A phenylalanine with a methionine, a tyrosine and a tryptophan for neighbours gives this site a greasy centre, bordered by a loop carrying a lysine and two aspartates. The target is a transglutaminase domain-containing protein from Eubacteriales, possibly a single domain of it, and its partner is an 83-residue minibinder. All structures and outcomes here are computed, not measured, and real binding may differ.

Target: MDLIQRNKDASYLKFDKYVNYDDPAVKAKAFELTKGLTEPIDKIEKIYYFVRDEIYHTWDTKDDIITISASDVLEKKTGMSYAKANLLAALMRANGIYTGFCYQRIKHFSSSNKLALHALNAVYEPNLKRWVRLDARGNNYEFNADFSLNERNLGYKIRPELGEFEFNDLIAVPLPSTMAALERNTNAMYMFFNDLPDYDS

Starting binder: MNKEVWDVLESLKQEFLASIDIKSEEEYRKYVRALNAVRYVMQQKAQDYPNLSEEERKEYLKKLRKAARKKFSEVVKELEEER

Predicted complex (target, then binder):
Amino acid sequence: MDLIQRNKDASYLKFDKYVNYDDPAVKAKAFELTKGLTEPIDKIEKIYYFVRDEIYHTWDTKDDIITISASDVLEKKTGMSYAKANLLAALMRANGIYTGFCYQRIKHFSSSNKLALHALNAVYEPNLKRWVRLDARGNNYEFNADFSLNERNLGYKIRPELGEFEFNDLIAVPLPSTMAALERNTNAMYMFFNDLPDYDS
Amino acid sequence: MNKEVWDVLESLKQEFLASIDIKSEEEYRKYVRALNAVRYVMQQKAQDYPNLSEEERKEYLKKLRKAARKKFSEVVKELEEER
Repeated sequence: MDLIQRNKDASYLKFDKYVNYDDPAVKAKAFELTKGLTEPIDKIEKIYYFVRDEIYHTWDTKDDIITISASDVLEKKTGMSYAKANLLAALMRANGIYTGFCYQRIKHFSSSNKLALHALNAVYEPNLKRWVRLDARGNNYEFNADFSLNERNLGYKIRPELGEFEFNDLIAVPLPSTMAALERNTNAMYMFFNDLPDYDS
Repeated sequence: MNKEVWDVLESLKQEFLASIDIKSEEEYRKYVRALNAVRYVMQQKAQDYPNLSEEERKEYLKKLRKAARKKFSEVVKELEEER
């Protein structure tokens, strides 16, 4: 997919309150993961699998906890896609890897059975000289994503007949409506059933 | 989402959590996840609840409380035996 970069290059390396790789624990994890690796692709792959496999998706474990910032996700080892994307971006950016946020509109498997935003990331691969989307949501019996430079394994197959679609915008900060949804909720199960953001929200 | 179904299941979950001498945040989350896994099934089965008459809703909630109490009790017993 051809992504439209919405921000200047430097923005995709910045930290902020959500992508908070100035946090000592996040920084330490970022360096631990890439210790001894020199090639960008190896660092990207190692960080991708850490977030995909070592951080639970909150829906899959049915946890109540809401996590938001990268440091919060790392500490609690759980998050929704919105929060896990913050951690992926933080660990990548701490390693000097340009990383942004992308969104899909999907019919979630939650009890709401409503269309909602799904968050994922894109990284800039300097040898290919292009953005590559990666989805570190976490795998289960219905979602299967893997590392791929040609995006063959993003996990969701978009079904336009159901109102699903992909946004080609690549943004440097997490979409404000997704952060607002996390911040106004205190129970993740409740949020999944009642208050997942859509692109109109 | 049916608020009445949510309230019944959440109230019962909190009742069971309060009955347990939970020793840590990690243990608390373990109980929460196990109870949520059971209630998720009941929540999904209740998708047609809003379409019921008031009398049918009353009977449904009565049956739901009984079933949920049984399931939550089983989950708590199993986790306590693992301690």

The binder's first helix lays Trp6 on target Met189, Tyr190 and Phe193. Its second helix runs along the target's Lys62, Asp63 and Asp64, then sets Tyr40 against target Trp59, Lys62 and Phe193. Each variant is made from the best binder so far, called the template, and compared with it.

Glu25Gln/Tyr40Asp/Gln43His is a large predicted loss. In the template, Glu25 forms a salt bridge with target Lys76, while Tyr40 and Gln43 lean on target Phe193. The variant has no reliable placement. A carboxylate beside aromatic rings is plausibly costly, but the three replacements cannot be judged separately.

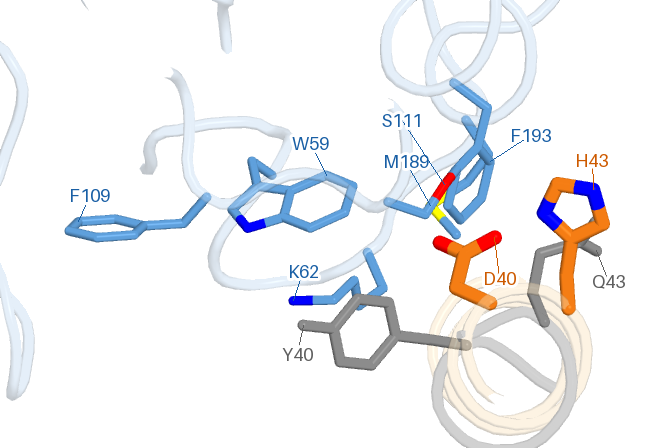
Tyr40Asp and Gln43His, overlaid on the template's pose near target Trp59, Lys62 and Phe193, with old side chains gray, new ones orange and target residues blue. Only one of the repeated predictions is pictured each time, with dashes for its possible hydrogen bonds; the description keeps to bonds found in a majority of the models.

Arg33Lys/Tyr40Phe/Gln43Glu underperforms badly in silico. Arg33 normally rests against target Thr61 and pairs with Asp63. Lysine keeps its charge, phenylalanine keeps the ring at 40, and glutamate adds a charge beside target Phe193. Similar as these side chains are to the originals, the model finds no convincing complex.

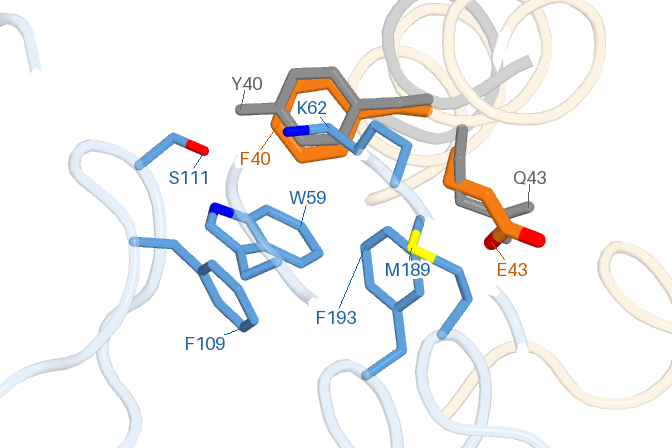
Tyr40Phe and Gln43Glu near target Trp59, Lys62 and Phe193.

With Ala37Val, the modelled interface deteriorates. Ala37, on the second helix, only grazes target Lys62. The branched valine may be hard to accommodate in this template, although the variant's position is too uncertain to show why.

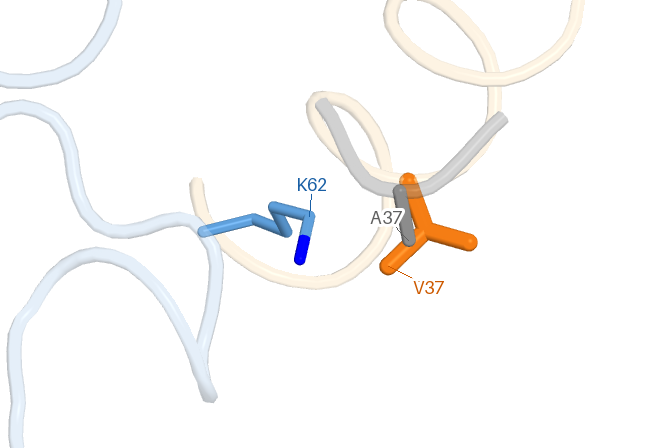
Ala37Val beside target Lys62.

Tyr40Val is predicted to bind more tightly. Valine touches the same target residues as tyrosine: Trp59, Lys62 and Phe193. At one end of the second helix, Gln44 gains a hydrogen bond to the backbone of target Phe109, and Gln47 gains one to target Ser112. At the other, Glu25 and Arg29 let go of target Lys76. The smaller side chain probably lets the helix settle differently while preserving the hydrophobic contact. This variant becomes the template.

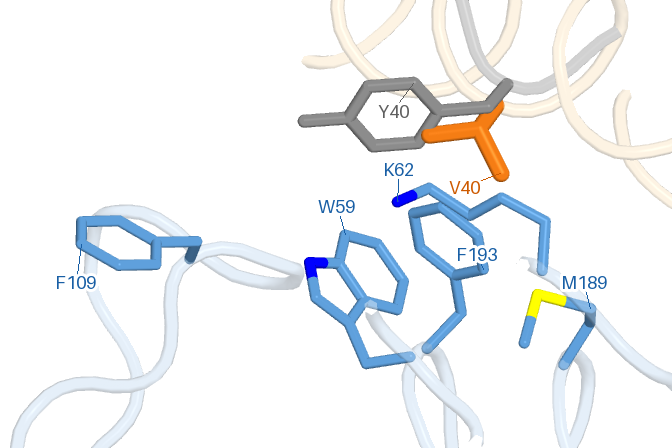
Tyr40Val among target Trp59, Lys62, Phe109 and Phe193.

Ser19Lys leaves predicted binding about the same. Neither side chain makes a lasting contact with the target from this spot on the first helix, so the added charge has no evident partner. Ser19 stays.

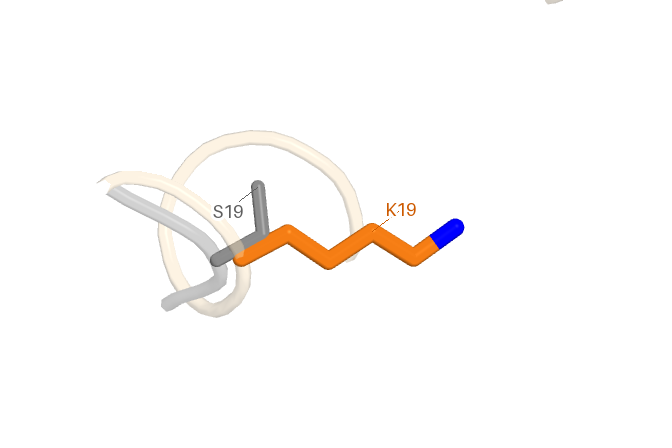
Ser19Lys, with no target residue close enough to draw.

Trp6Phe/Gln43Leu/Gln44Leu is expected to be a weaker binder. Phe6 keeps target Met189 and Tyr190 but loses the contact that Trp6 makes with Asn187 in this template. Leu43 still meets target Phe193. Leu44 trades Phe193 for target Ser110 and, lacking an amide, cannot hydrogen bond to the Phe109 backbone. That missing bond is a possible cause, though it is not tested alone.

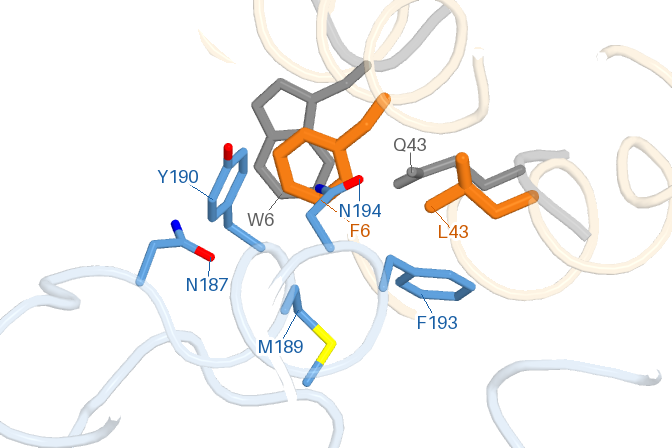
Trp6Phe and Gln43Leu near target Met189, Tyr190 and Phe193.

Arg33Asp brings a steep predicted loss. The salt bridge to target Asp63 and the packing on Thr61 give way to an arrangement the model cannot resolve. A short acid facing an acidic loop probably turns attraction into repulsion.

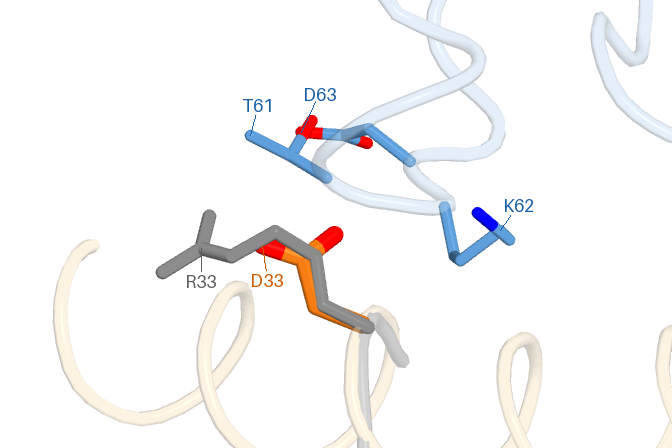
Arg33Asp, overlaid on the template's pose beside target Thr61, Lys62 and Asp63.

Trp6Phe alone performs on a par with the template in silico and is not retained. The smaller ring gives up target Asn187 but still covers Met189 and Tyr190, which apparently suffices. This points to the leucines at 43 and 44, singly or together, as the likely trouble in the earlier combination.

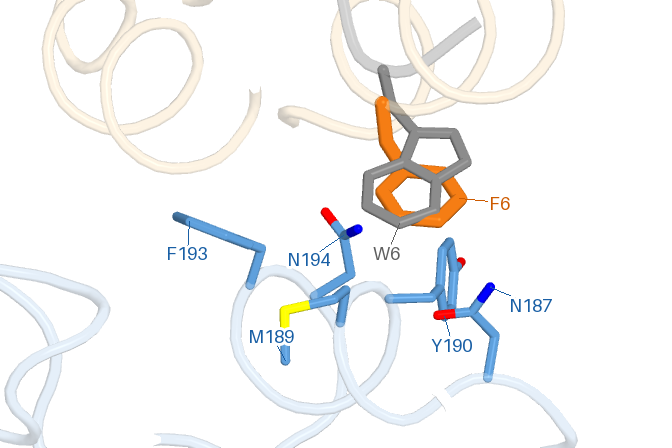
Trp6Phe near target Asn187, Met189 and Tyr190.

Lys13Arg/Val32Ile/Arg33Ser is predicted to bind far more weakly. All three positions face the target's acidic loop, where Lys13 pairs with Asp64, Val32 sits against it, and Arg33 pairs with Asp63. No dependable complex emerges. Serine's lack of charge and reach is a natural suspect, but the other replacements may contribute.

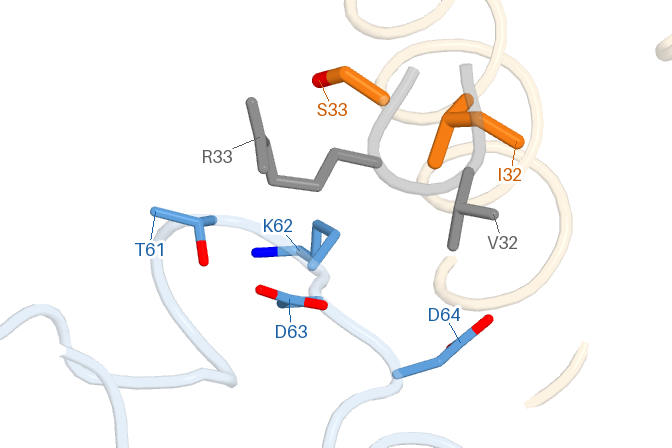
Arg33Ser and Val32Ile along target Thr61, Asp63 and Asp64.

Under Trp6Leu, the modelled interface deteriorates sharply. Tryptophan spreads over target Asn187, Met189 and Tyr190, whereas the leucine variant finds no settled position. Since phenylalanine is tolerated, this patch seems to need a flat aromatic face as well as hydrophobicity.

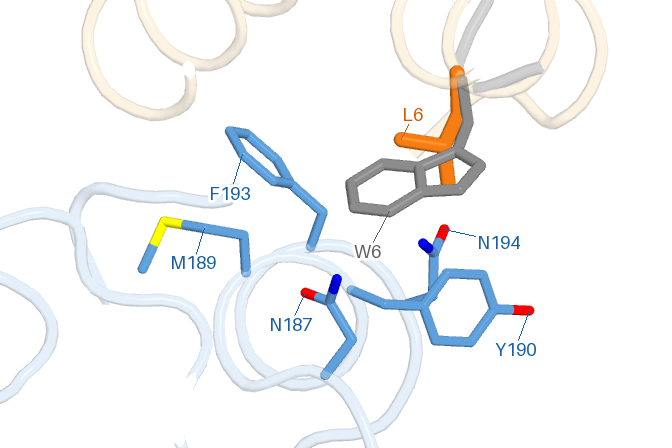
Trp6Leu, overlaid on the template's pose near target Asn187, Met189 and Tyr190.

Met1Gln/Asn36His/Val40Leu falls far behind in silico. Met1 and Val40 both touch target Phe193 in the template. Asn36 hydrogen bonds to target Asp64 and the Lys62 backbone while resting on Met189. Histidine may not reproduce that geometry, and leucine may crowd its neighbours, but without a trustworthy structure the blame cannot be divided.

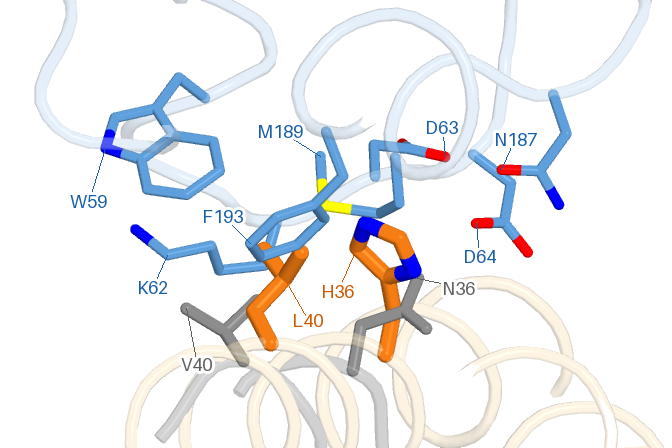
Asn36His and Val40Leu, overlaid on the template's pose near target Trp59, Lys62, Asp64 and Phe193.

Lys13Asn gives a predicted loss. The short, neutral asparagine abandons the salt bridge with target Asp64, and the binder's Asn36 also loses its hydrogen bond to that aspartate. Arg29 picks up a salt bridge there, which apparently does not compensate.

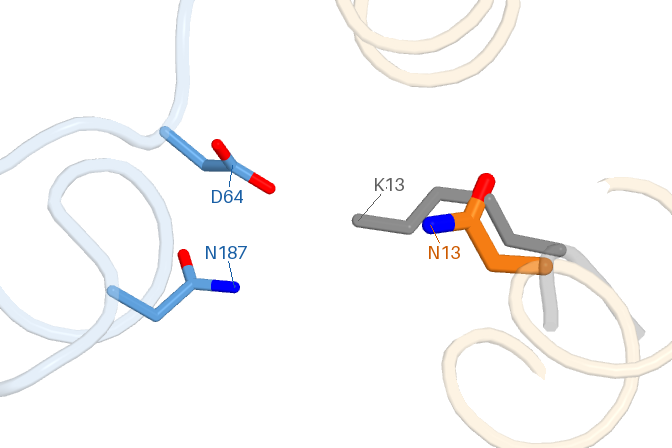
Lys13Asn near target Asp64 and Asn187.

Val40Trp is expected to be a much weaker binder. The indole still contacts target Trp59, Lys62 and Phe193, but Gln44 loses target Phe109 and Phe193, and Gln47 loses Ser112. Trp6 gains target Phe193, and Arg29 returns to the Lys76 backbone. This partly reverses the shift seen with Tyr40Val, suggesting that a bulky ring props this end of the helix away from the target.

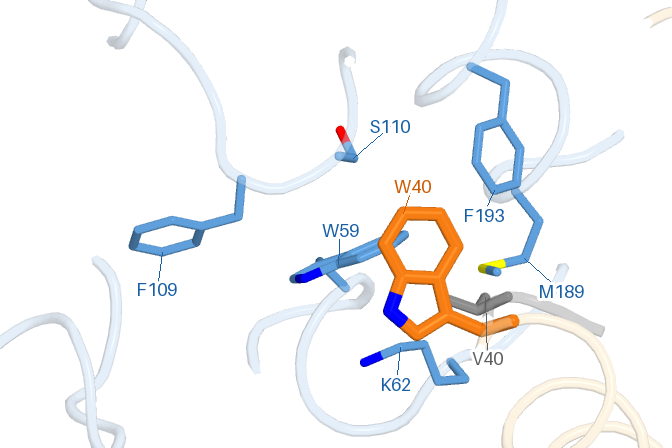
Val40Trp among target Trp59, Lys62, Phe109 and Phe193.

Trp6Phe/Tyr31Phe/Ala37Val outperforms the template in silico and takes its place. Phe6 exchanges target Asn187 for Phe193 while keeping Met189 and Tyr190. Val37 now packs against target Lys62, which alanine only brushed. Position 31, on the second helix, makes no persistent target contact with either ring. No single replacement can claim the gain: Trp6Phe alone is neutral, and Ala37Val alone is unfavourable in the Tyr40 background. Val37 may fit better once position 40, about a turn away, is smaller.

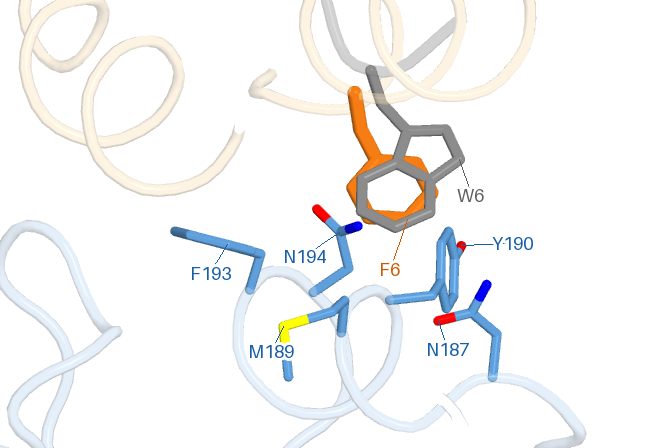
Trp6Phe near target Met189, Tyr190 and Phe193.

Asn2Lys/Arg29Ile/Val40Gly produces a heavy predicted loss, and the binder can no longer be placed with confidence. Asn2 only skims target Asn194, but Arg29 pairs with target Asp63 and lies on Ile65. Isoleucine removes that charge, while glycine strips away the side chain facing target Trp59 and Phe193 and may loosen the helix. Either could be decisive.

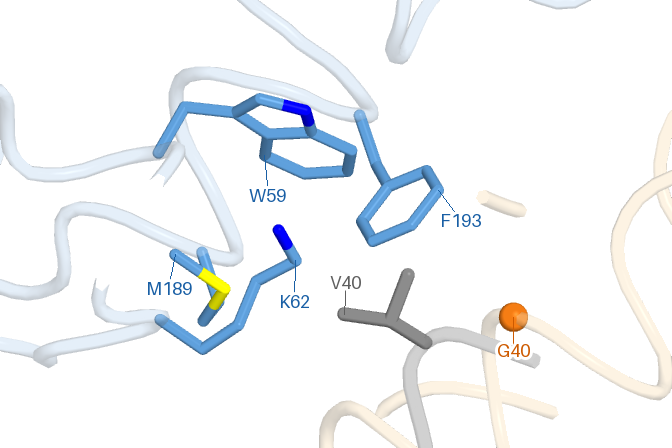
Val40Gly, overlaid on the template's pose near target Trp59, Lys62 and Phe193.

Phe6Met is predicted to bind much more weakly. The ring covering target Met189, Tyr190 and Phe193 becomes a flexible chain, and no clear binding mode remains. Together with the leucine result, this supports a preference for an aromatic side chain at 6.

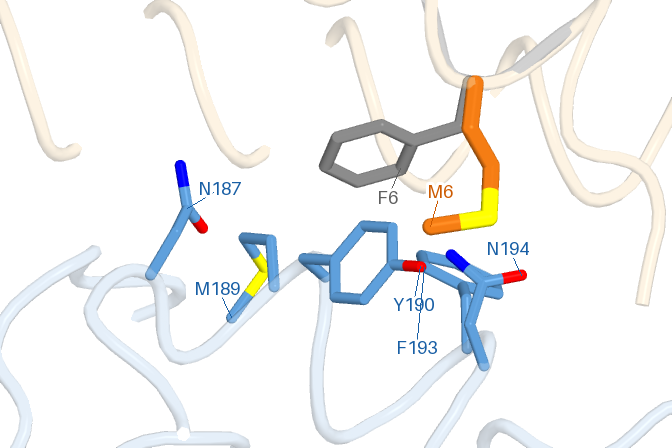
Phe6Met, overlaid on the template's pose near target Met189, Tyr190 and Phe193.

Arg29Pro underperforms by a wide margin in silico. Proline cannot supply the salt bridge to target Asp63 and is too short to mimic arginine's packing on Ile65. It also lacks the backbone hydrogen that a helix uses. The model yields no credible complex, so lost contacts and helix distortion remain competing explanations.

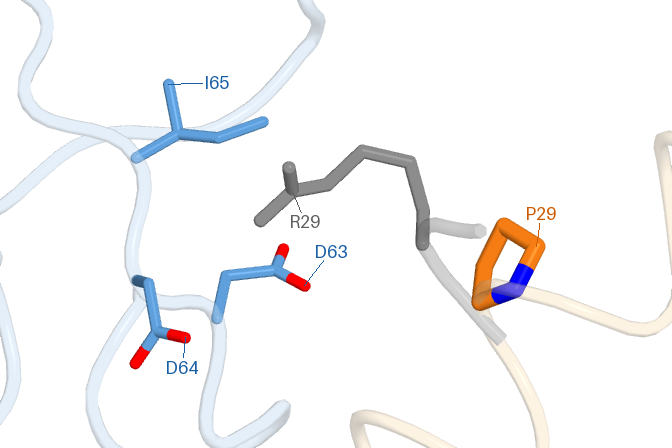
Arg29Pro, overlaid on the template's pose beside target Asp63, Asp64 and Ile65.

The best design overall carries Trp6Phe/Tyr31Phe/Ala37Val/Tyr40Val. Its interface is modelled with confidence, and it is expected to be a far stronger binder than the starting sequence.

Final binder: MNKEVFDVLESLKQEFLASIDIKSEEEYRKFVRALNVVRVVMQQKAQDYPNLSEEERKEYLKKLRKAARKKFSEVVKELEEER

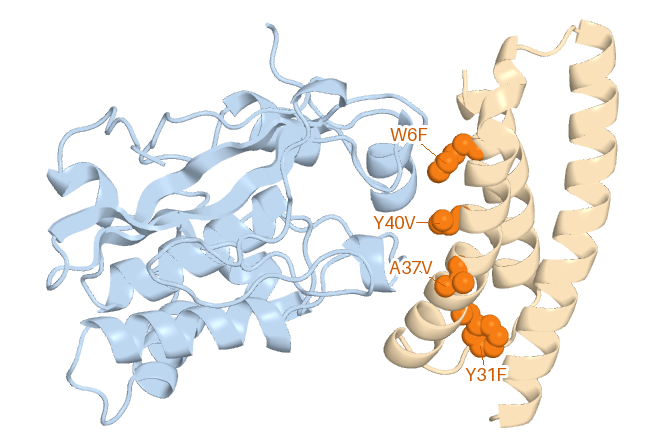
The final complex, with the target pale blue, the binder pale orange and the side chains that differ from the start as orange spheres.

For the target's hydrophobic centre, the predictions favor an aromatic ring at binder position 6, over Met189, Tyr190 and Phe193, and a compact valine at 40, against Trp59, Lys62 and Phe193. The best design also keeps glutamines at 43 and 44, the latter bonding to the target's Phe109 backbone. For the acidic loop, they favor long, positive side chains: Arg29 and Arg33 opposite target Asp63, and Lys13 opposite Asp64, with Asn36 hydrogen bonding alongside. Valine at 37 has support only in the company of Phe6, Phe31 and Val40. The predictions argue against leucine or methionine at 6, a bulky ring at 40, a short neutral residue at 13, an acid at 33 and proline at 29.